# Editing a minibinder against a DUF4031 domain-containing protein

The target is a DUF4031 domain-containing protein from Alphaproteobacteria.

Target sequence: MAVYVDQPLFPFGRMVMCHMWADSLDELHAMADRLGLKRAWFQCPPKASWEHYDVSKGVRAKALAFGAIETDRYGAVYFVAQREGRTEVVERIDRVRQQAAEDALAEQLSQVEASP

Starting binder: NKDFESYEEYFEEVSKELIELIKKEVPDSLKEKIIEYLKNNGGYSALIFAPFVYQLKILLNKGYSLEEALKILKEDPLYEFSAEFLIKIIKEQ

In silico complex, binder last:
């Protein structure tokens, strides 16, 4: 049971926003209350694809301090794709995440070899 | 950048931005269909539509052609679906 945030991906006015969502609505709304977010800012179907809040970088930092779990830039899309049974999307993200992890390891090893 | 009163107002502005970015490659008759498709993007409404348009604008401002920018975005799983759709529509023109 957890609350999640992704990365600041989209502009909204002068701010760059990220998504905050959770495994359950009770957890999501409890975190929103701690953060001072109003229910008017809650997004859900049918107007939105899923249950979440849009949060600024500052609110995101507070959510993390309160125990929200940071995800990569794919976190929100991955969550929705899993719930919707969009297996092709899930597998595509799994492959990209795996490749990124392999590339990061290779880069670290390359930097060690170059150091001495 | 300007403040918005609602998501509806925000997405209208993002749609206008997209139309400006692609207007030379797409006839007027298809513009509404394209906006509707990309905005919904298989049920991912605001999740990827605005970020897609923002990234496309960044790439075009860096000097990439529309074709080059879309090929770059196609390699990103967030944007692959949207980029492929536009590439196909533009190719068919």
């Amino acid at each position: 049971m957890a609350v999640y945030v992704d990365q600041p991906l989209f502009p909204f006015g002068r701010m760059v926003m990220c998504h905050m969502w959770a495994d359950s609505l009770d957890e999501l709304h409890a975190m929103a209350d701690r953060l001072g977010l109003k229910r008017a800012w809650f997004q859900c179907p049918p107007k939105a694809s899923w249950e979440h809040y849009d949060v600024s970088k500052g609110v995101r930092a507070k959510a993390l301090a309160f125990g929200a779990i940071e995800t990569d830039r794919y976190g929100a899309v991955y969550f929705v794709a899993q719930r919707e049974g969009r297996t092709e999307v899930v597998e595509r993200i799994d492959r990209v995440r795996q490749q990124a992890a392999e590339d990061a390891l290779a880069e670290q090893l390359s930097q060690v070899e170059a150091s001495p | 950048n300007k403040d918005f009163e609602s998501y509806e107002e925000y997405f209208e502005e993002v749609s206008k931005e997209l139309i400006e970015l692609i207007k030379k490659e797409v006839p007027d008759s298809l513009k509404e269909k394209i906006i509707e498709y990309l905005k919904n993007n298989g049920g991912y409404s605001a999740l990827i539509f605005a970020p897609f348009v923002y990234q496309l604008k960044i790439l075009l401002n860096k000097g990439y052609s529309l074709e080059e920018a879309l090929k770059i975005l196609k390699e990103d799983p967030l944007y692959e679906f949207s980029a492929e759709f536009l590439i196909k529509i533009i190719k068919e023109q």

Every structure and every effect on binding described here is computed, not measured in an experiment.

## 1. Leu47Asn/Asp76Val

In the starting binder, our first baseline, Leu47 in helix 3 rests against target His19, Trp50, Ala76 and Val77, while loop residue Asp76 forms a salt bridge with target Arg73. What does Leu47Asn/Asp76Val do?

It is expected to hurt, and the mutant cannot be placed reliably on the target. Asparagine may be too polar for a largely hydrophobic patch, and valine cannot pair with arginine, so either edit could be responsible.

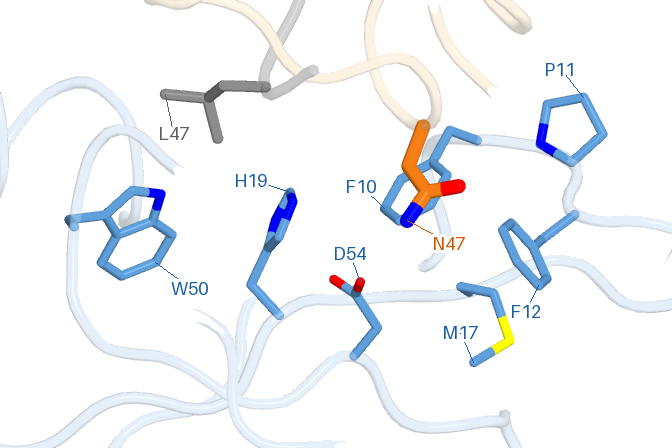
Leu47Asn is overlaid on the baseline pose near target His19 and Trp50, with the old side chain gray, the new one orange and target residues blue. The close-ups each come from a single predicted structure, whose polar contacts are dashed; the text follows the consensus of the predictions, so the two can differ.

## 2. Asp76Pro/Glu80Met

Binder Asp76 pairs with target Arg73, and Glu80, in binder helix 5, pairs with target Arg92. How does Asp76Pro/Glu80Met fare?

The pair is predicted to be deleterious, with no dependable model of the complex. Losing the acidic partners of both arginines is a plausible cause, though proline may also strain the loop.

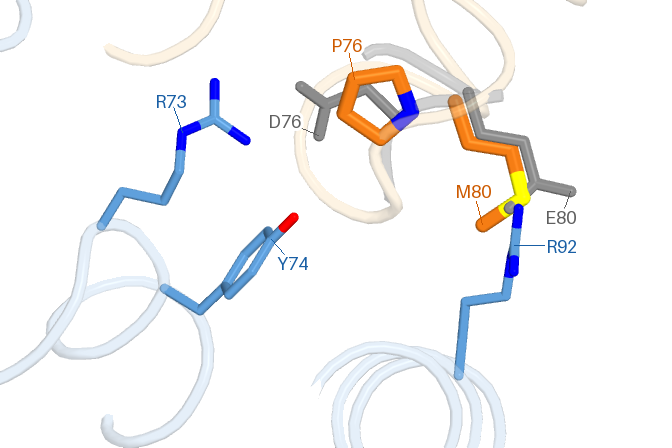
Asp76Pro/Glu80Met is overlaid on the baseline pose beside target Arg73, Tyr74 and Arg92.

## 3. Asp76Tyr/Tyr79Trp

Tyr79, in binder helix 5, only grazes target Arg73, the partner of binder Asp76. What happens when Asp76Tyr/Tyr79Trp enlarges both side chains?

This is expected to hurt binding, and the new contacts are uncertain. Aromatic rings can stack against arginine, but here they may crowd the site or fail to make up for the salt bridge.

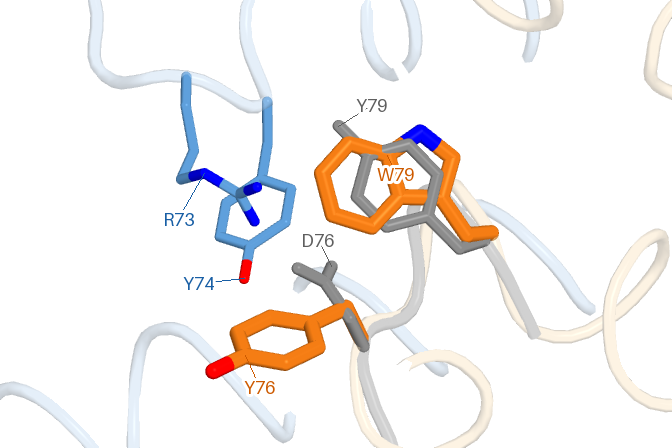
Asp76Tyr/Tyr79Trp appears on the baseline pose with target Arg73 and Tyr74.

## 4. Glu8Gln/Asp76Leu

Glu8, in binder helix 1, forms a salt bridge with target Lys47, as binder Asp76 does with target Arg73. What follows from Glu8Gln/Asp76Leu?

The mutant is predicted to be deleterious and has no well-defined placement. Both edits roughly preserve size while removing negative charge, which suggests that charge matters at one or both sites.

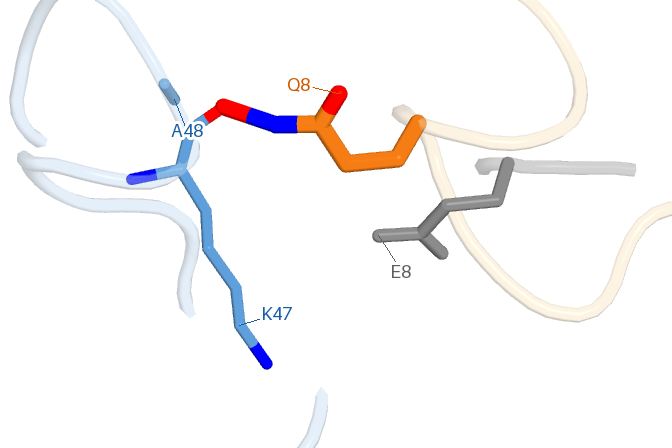
Glu8Gln is shown with target Lys47 and Ala48.

## 5. Asp3Pro/Leu78Lys

Binder loop residue Asp3 brushes target Arg14, while Leu78 in helix 5 lies against target Tyr74 and Val77. Does Asp3Pro/Leu78Lys help or hurt?

It is expected to hurt, leaving the bound arrangement unclear. Lysine would bring a positive charge to a hydrophobic contact near target Arg73, a likely penalty, but the proline's share cannot be separated out.

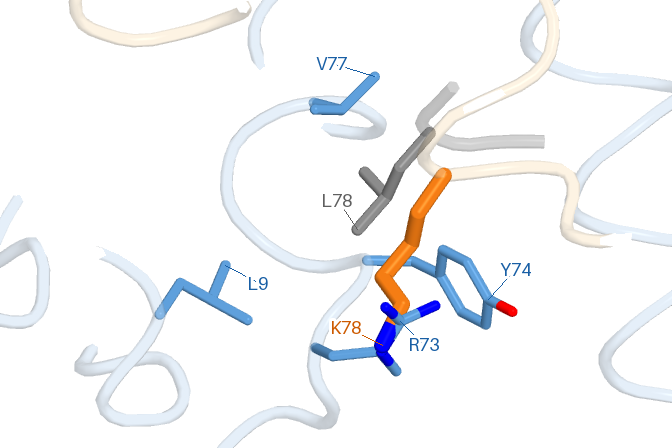
Leu78Lys is laid onto the baseline pose among target Leu9, Arg73, Tyr74 and Val77.

## 6. Gly43Leu

Gly43, in a binder loop, hydrogen-bonds through its backbone to target Ser49. What is the effect of adding a side chain with Gly43Leu?

The edit is predicted to be deleterious, and no trustworthy complex emerges. Leucine may fit poorly with the loop as it sits in this baseline, but there are no contacts to confirm that.

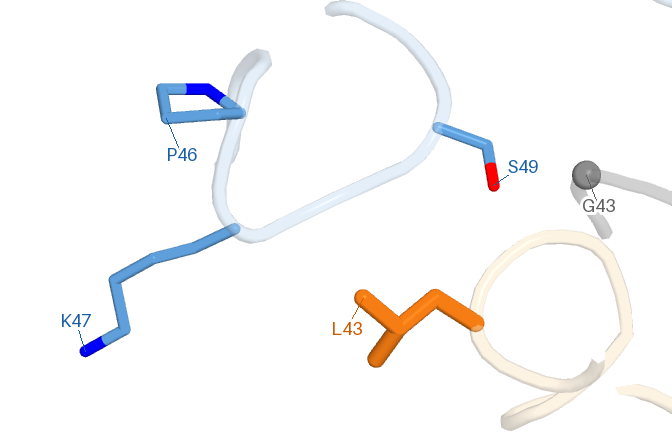
Gly43Leu is overlaid on the baseline pose near target Pro46, Lys47 and Ser49.

## 7. Gly43Ile

The baseline still has Gly43 and its backbone bond to target Ser49. How does leucine's isomer fare in Gly43Ile?

This edit is predicted to be beneficial, and the mutant becomes the baseline. Ile43 keeps the backbone bond while the binder shifts on the target. Binder Tyr44 now packs against target Ser49 and bonds to it backbone to backbone, and binder Ser45 gains a hydrogen bond to target His19. In exchange, binder Gly42, Leu47 and Tyr54 lose contacts with target Arg86, Val77 and Pro11, respectively.

Isoleucine branches closer to the backbone than leucine does, so it may favor a loop shape that presents its neighbors better.

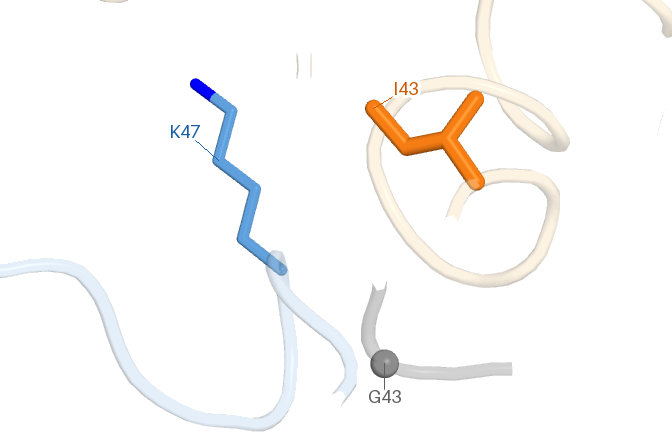
Gly43Ile is shown near target Lys47, with the old binder laid onto the new pose.

## 8. Lys39Glu

Lys39, in binder helix 2, makes only glancing contact with target Lys47. What does reversing its charge with Lys39Glu do?

It is expected to hurt greatly, and the binder's position becomes uncertain. An acid near a target lysine looks attractive on paper, and the contacts do not explain the result.

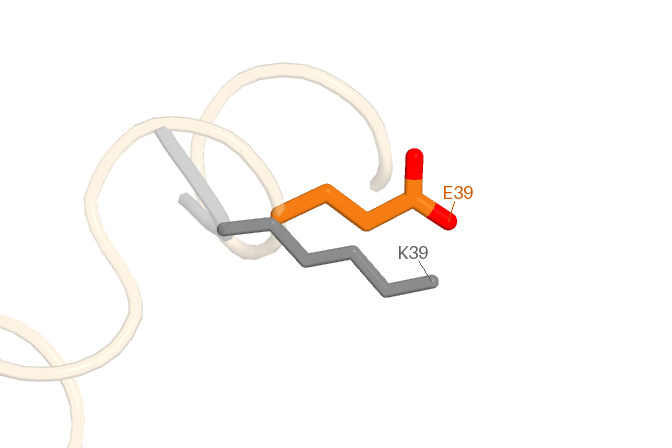
Lys39Glu is overlaid on the baseline pose, with no target residue close enough to draw.

## 9. Tyr7Asn/Leu47Tyr

Tyr7, in binder helix 1, leans on target Gln43. Since the shift, binder Leu47 nestles among target Phe10, Phe12, Met17, Cys18, His19 and Asp54. How does Tyr7Asn/Leu47Tyr compare?

It is predicted to be strongly deleterious, with no reliable bound structure. Tyrosine may be too bulky for the leucine's pocket, although losing the ring at position 7 could matter as much.

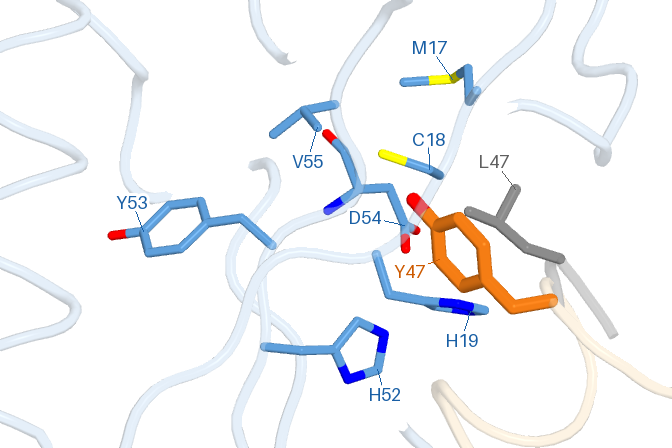
Leu47Tyr is laid onto the baseline pose near target Met17, Cys18, His19 and Asp54.

## 10. Tyr7Glu

What happens when Tyr7Glu alone replaces the binder ring that rests on target Gln43?

The edit is expected to hurt badly. Its contacts cannot be assigned, but in this baseline glutamate probably gives up aromatic packing while bringing a negative charge toward target Asp54.

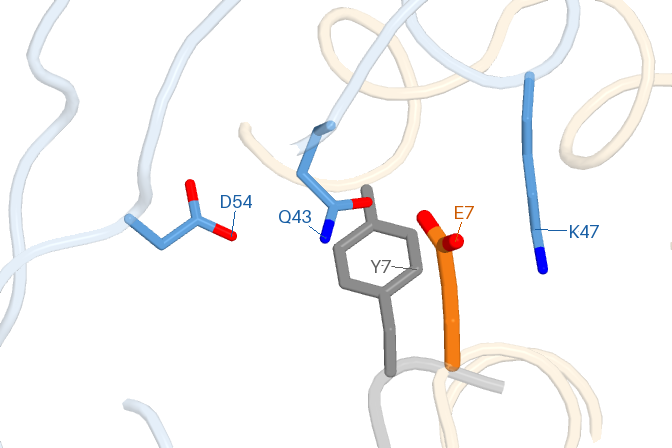
Tyr7Glu appears on the baseline pose with target Gln43, Lys47 and Asp54.

## 11. Tyr7Asp/Asp76Glu

Binder Tyr7 touches target Gln43, and binder Asp76 pairs with target Arg73. What comes of Tyr7Asp/Asp76Glu, which introduces one acid and lengthens another?

The combination is predicted to be highly deleterious, and its placement is unresolved. Aspartate at position 7 may behave as glutamate does in mutant 10, though the longer acid at 76 could also disturb its salt bridge.

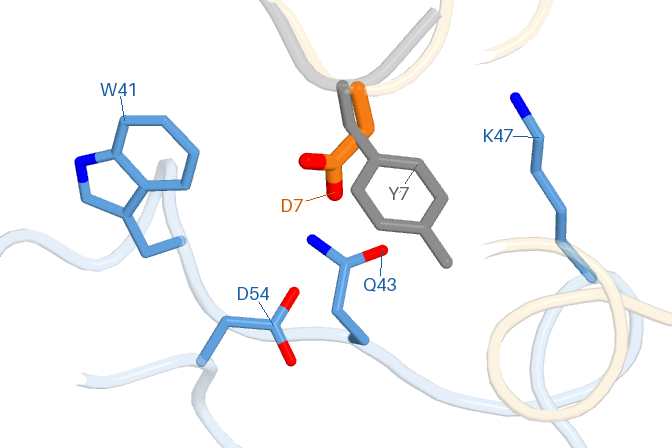
Tyr7Asp is overlaid on the baseline pose near target Trp41, Gln43, Lys47 and Asp54.

## 12. Ile48Lys/Glu75Asp

Ile48, in binder helix 3, sits against target Phe10 and His19. Glu75, in binder helix 4, bonds through its backbone to target Arg92. What does Ile48Lys/Glu75Asp change?

It is expected to hurt, and the model settles on no clear arrangement. A charged lysine may suit those rings less well than isoleucine does. Aspartate could keep a backbone bond, but it is a poorer helix former and may contribute.

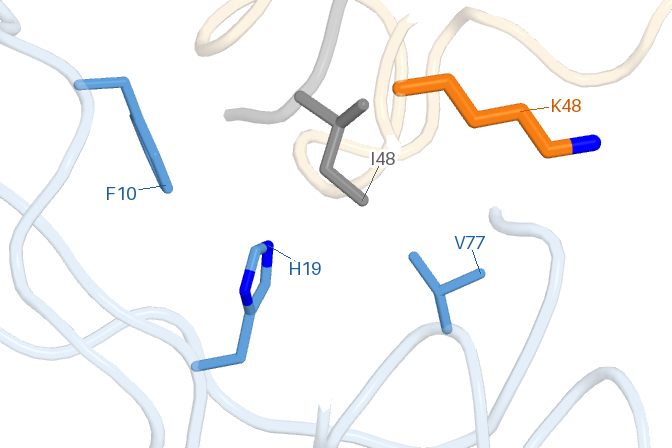
Ile48Lys is shown with target Phe10, His19 and Val77.

## 13. Asp3Glu/Tyr7Glu

In this baseline, binder Asp3 forms a salt bridge with target Arg14, and binder Tyr7 still meets target Gln43. How does Asp3Glu/Tyr7Glu perform?

The pair is predicted to be strongly deleterious, without a credible docked structure. The result resembles Tyr7Glu alone, so the longer acid at position 3 apparently offers no rescue.

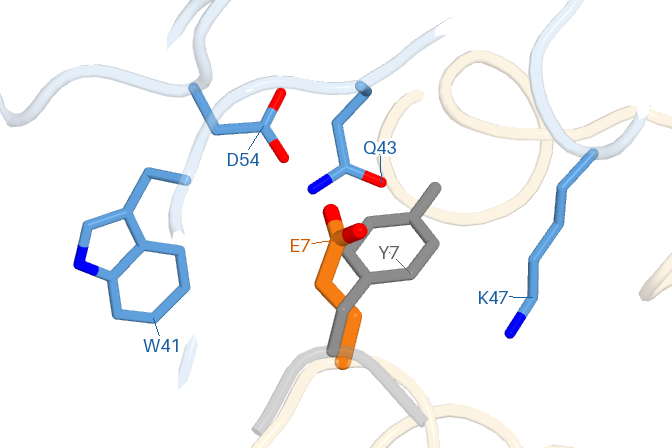
Tyr7Glu is laid onto the baseline pose beside target Trp41, Gln43, Lys47 and Asp54.

## 14. Tyr10His

Tyr10, in binder helix 1, lies against target Phe12 and hydrogen-bonds to the backbone of target Pro11. What does a smaller ring do in Tyr10His?

The edit is expected to hurt, and its contacts remain uncertain. Histidine can also form hydrogen bonds, but it may be too short to reach that backbone while covering the phenylalanine.

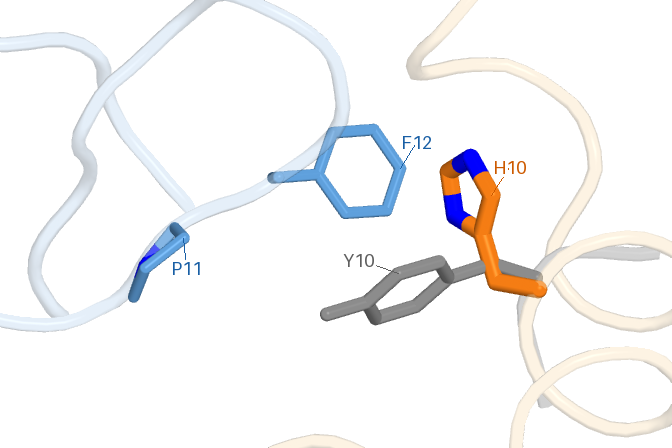
Tyr10His is overlaid on the baseline pose with target Pro11 and Phe12.

## 15. Tyr7Glu/Pro51Glu

Binder Tyr7 rests on target Gln43, and Pro51, in binder helix 3, rests on target Phe10. What is the result of Tyr7Glu/Pro51Glu?

The pair is expected to help, and both edits enter the baseline. Glu7 lies against target Asp54 despite their like charges, Glu51 keeps the contact with target Phe10, and binder Lys74 loses a backbone hydrogen bond to target Arg92.

Mutant 10 carries Tyr7Glu alone on the same baseline, so Pro51Glu accounts for the reversal, at least alongside Glu7. The contacts do not show why. One possibility is that replacing proline relaxes helix 3 while glutamate's methylene groups preserve the packing.

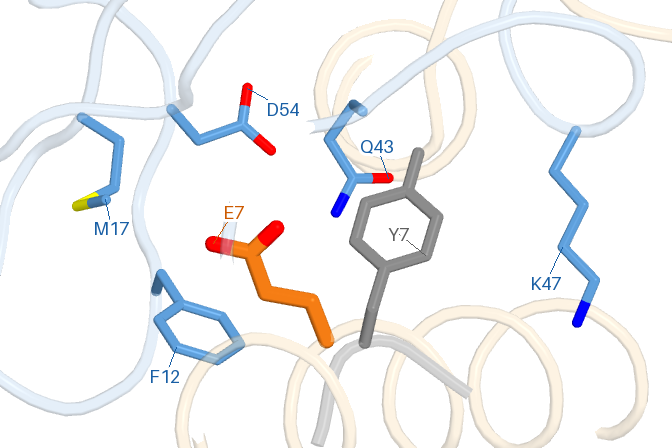
Tyr7Glu is shown among target Phe12, Met17, Gln43, Lys47 and Asp54.

## 16. Ile43Leu/Phe81Lys

Binder Ile43 now only skims target Lys47 and Ser49, and Phe81, in binder helix 5, has no consistent target contact. Where does Ile43Leu/Phe81Lys lead?

It is predicted to be beneficial, and both edits are carried forward. Leu43 lightly touches target Ser49. Lys81 hydrogen-bonds to that serine and forms a salt bridge with target Glu84, although it also approaches the positive target Arg86. Binder Lys74 regains its backbone bond to target Arg92.

The new polar contacts are a plausible reason, but neither edit is tested alone on this baseline. Comparison with mutant 6 suggests that the effect of leucine at 43 depends on its surroundings.

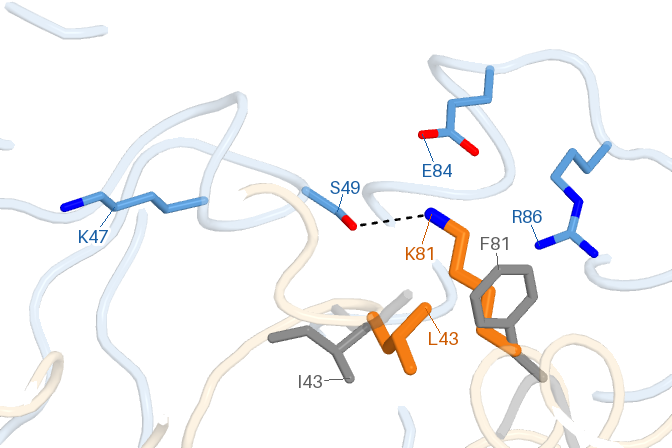
Ile43Leu/Phe81Lys is shown with target Lys47, Ser49, Glu84 and Arg86.

## 17. Asn41Glu

Binder loop residue Asn41 is just within reach of target Pro46 and Lys47. How does Asn41Glu affect the design?

It is expected to hurt severely, and no convincing complex is found. Such light contacts do not explain so large an effect, though asparagine may support a loop shape that glutamate cannot.

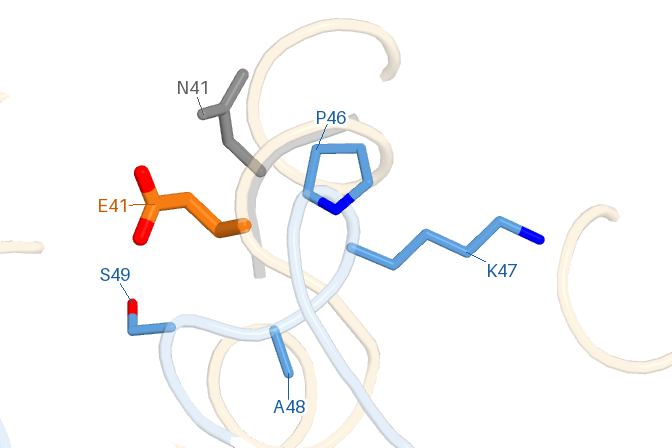
Asn41Glu is overlaid on the baseline pose beside target Pro46, Lys47, Ala48 and Ser49.

## 18. Glu51Leu

Binder Glu51 lies against the ring of target Phe10. What happens when Glu51Leu makes it hydrophobic?

The edit is predicted to be strongly deleterious. The binder adopts a different pose, with Leu51 against target Val77, Ala81, Arg86 and Val89. Leucine may favor this other patch at the expense of the wider interface.

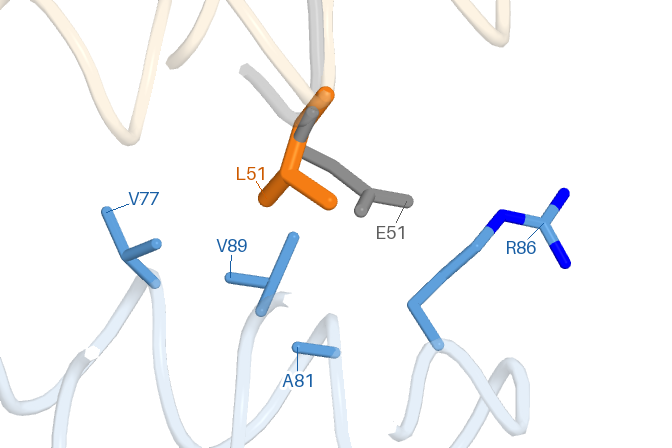
Glu51Leu is shown near target Val77, Ala81, Arg86 and Val89, with the old binder laid onto the new pose.

## 19. Ile48Trp

Binder Ile48 still sits against target Phe10 and His19. What does a large aromatic side chain bring in Ile48Trp?

It is expected to hurt a great deal. Trp48 keeps both partners, but binder Phe4 and Glu7 lose their packing against target Phe12 and Asp54, respectively, and a hydrogen bond from the binder's Tyr44 backbone to target Ser49 disappears. The added bulk probably pries apart other parts of the interface.

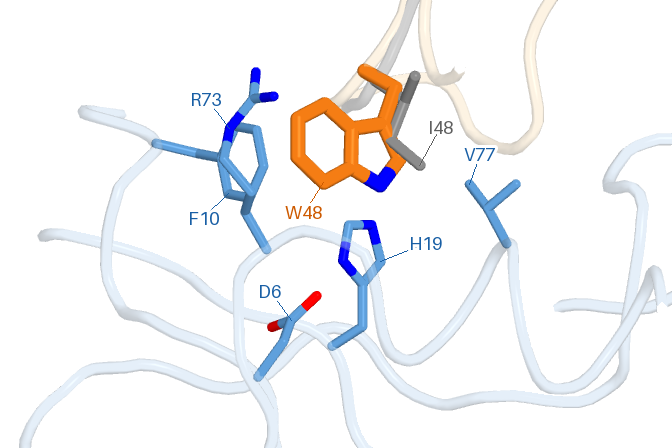
Ile48Trp is shown among target Asp6, Phe10, His19, Arg73 and Val77.

## The resulting design

The best design is mutant 16, which differs from the start by Tyr7Glu/Gly43Leu/Pro51Glu/Phe81Lys. Together these edits are predicted to be strongly beneficial, and the interface is modelled with confidence.

Final binder: NKDFESEEEYFEEVSKELIELIKKEVPDSLKEKIIEYLKNNGLYSALIFAEFVYQLKILLNKGYSLEEALKILKEDPLYEKSAEFLIKIIKEQ

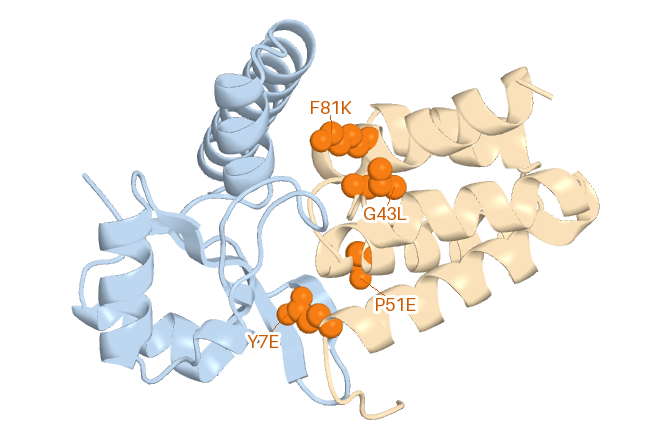
The whole final complex shows the target in pale blue and the binder in pale orange, with side chains that differ from the start as orange spheres.

## What this target wants from a binder

At the center, the predictions favor medium-sized hydrophobic side chains: binder Leu47 and Ile48 cover target Phe10 and His19, and binder Leu78 joins them on Phe10. Nearby, binder Pro77 fits against target Tyr74, Ile93 and Val96, while the rings of binder Phe4 and Tyr10 meet target Phe12.

The favored binder loop bonds through the backbones of Gly42 and Tyr44 to target Lys47 and Ser49, and through Ser45 to target His19. Depending on context, it accepts isoleucine or leucine at 43. Complementary charges complete the modelled interface, with binder Glu8, Asp76, Glu80 and Lys81 pairing with target Lys47, Arg73, Arg86 and Glu84, respectively.

On the binder, the predictions argue against tryptophan at 48, leucine at 51, histidine at 10 and glutamate at 39 or 41. They also disfavor replacing Leu47 or Asp76 and placing lysine at 48 or 78, though that evidence comes only from paired edits. Among the mutants tried, an acid at position 7 is favored only when Glu51 accompanies it.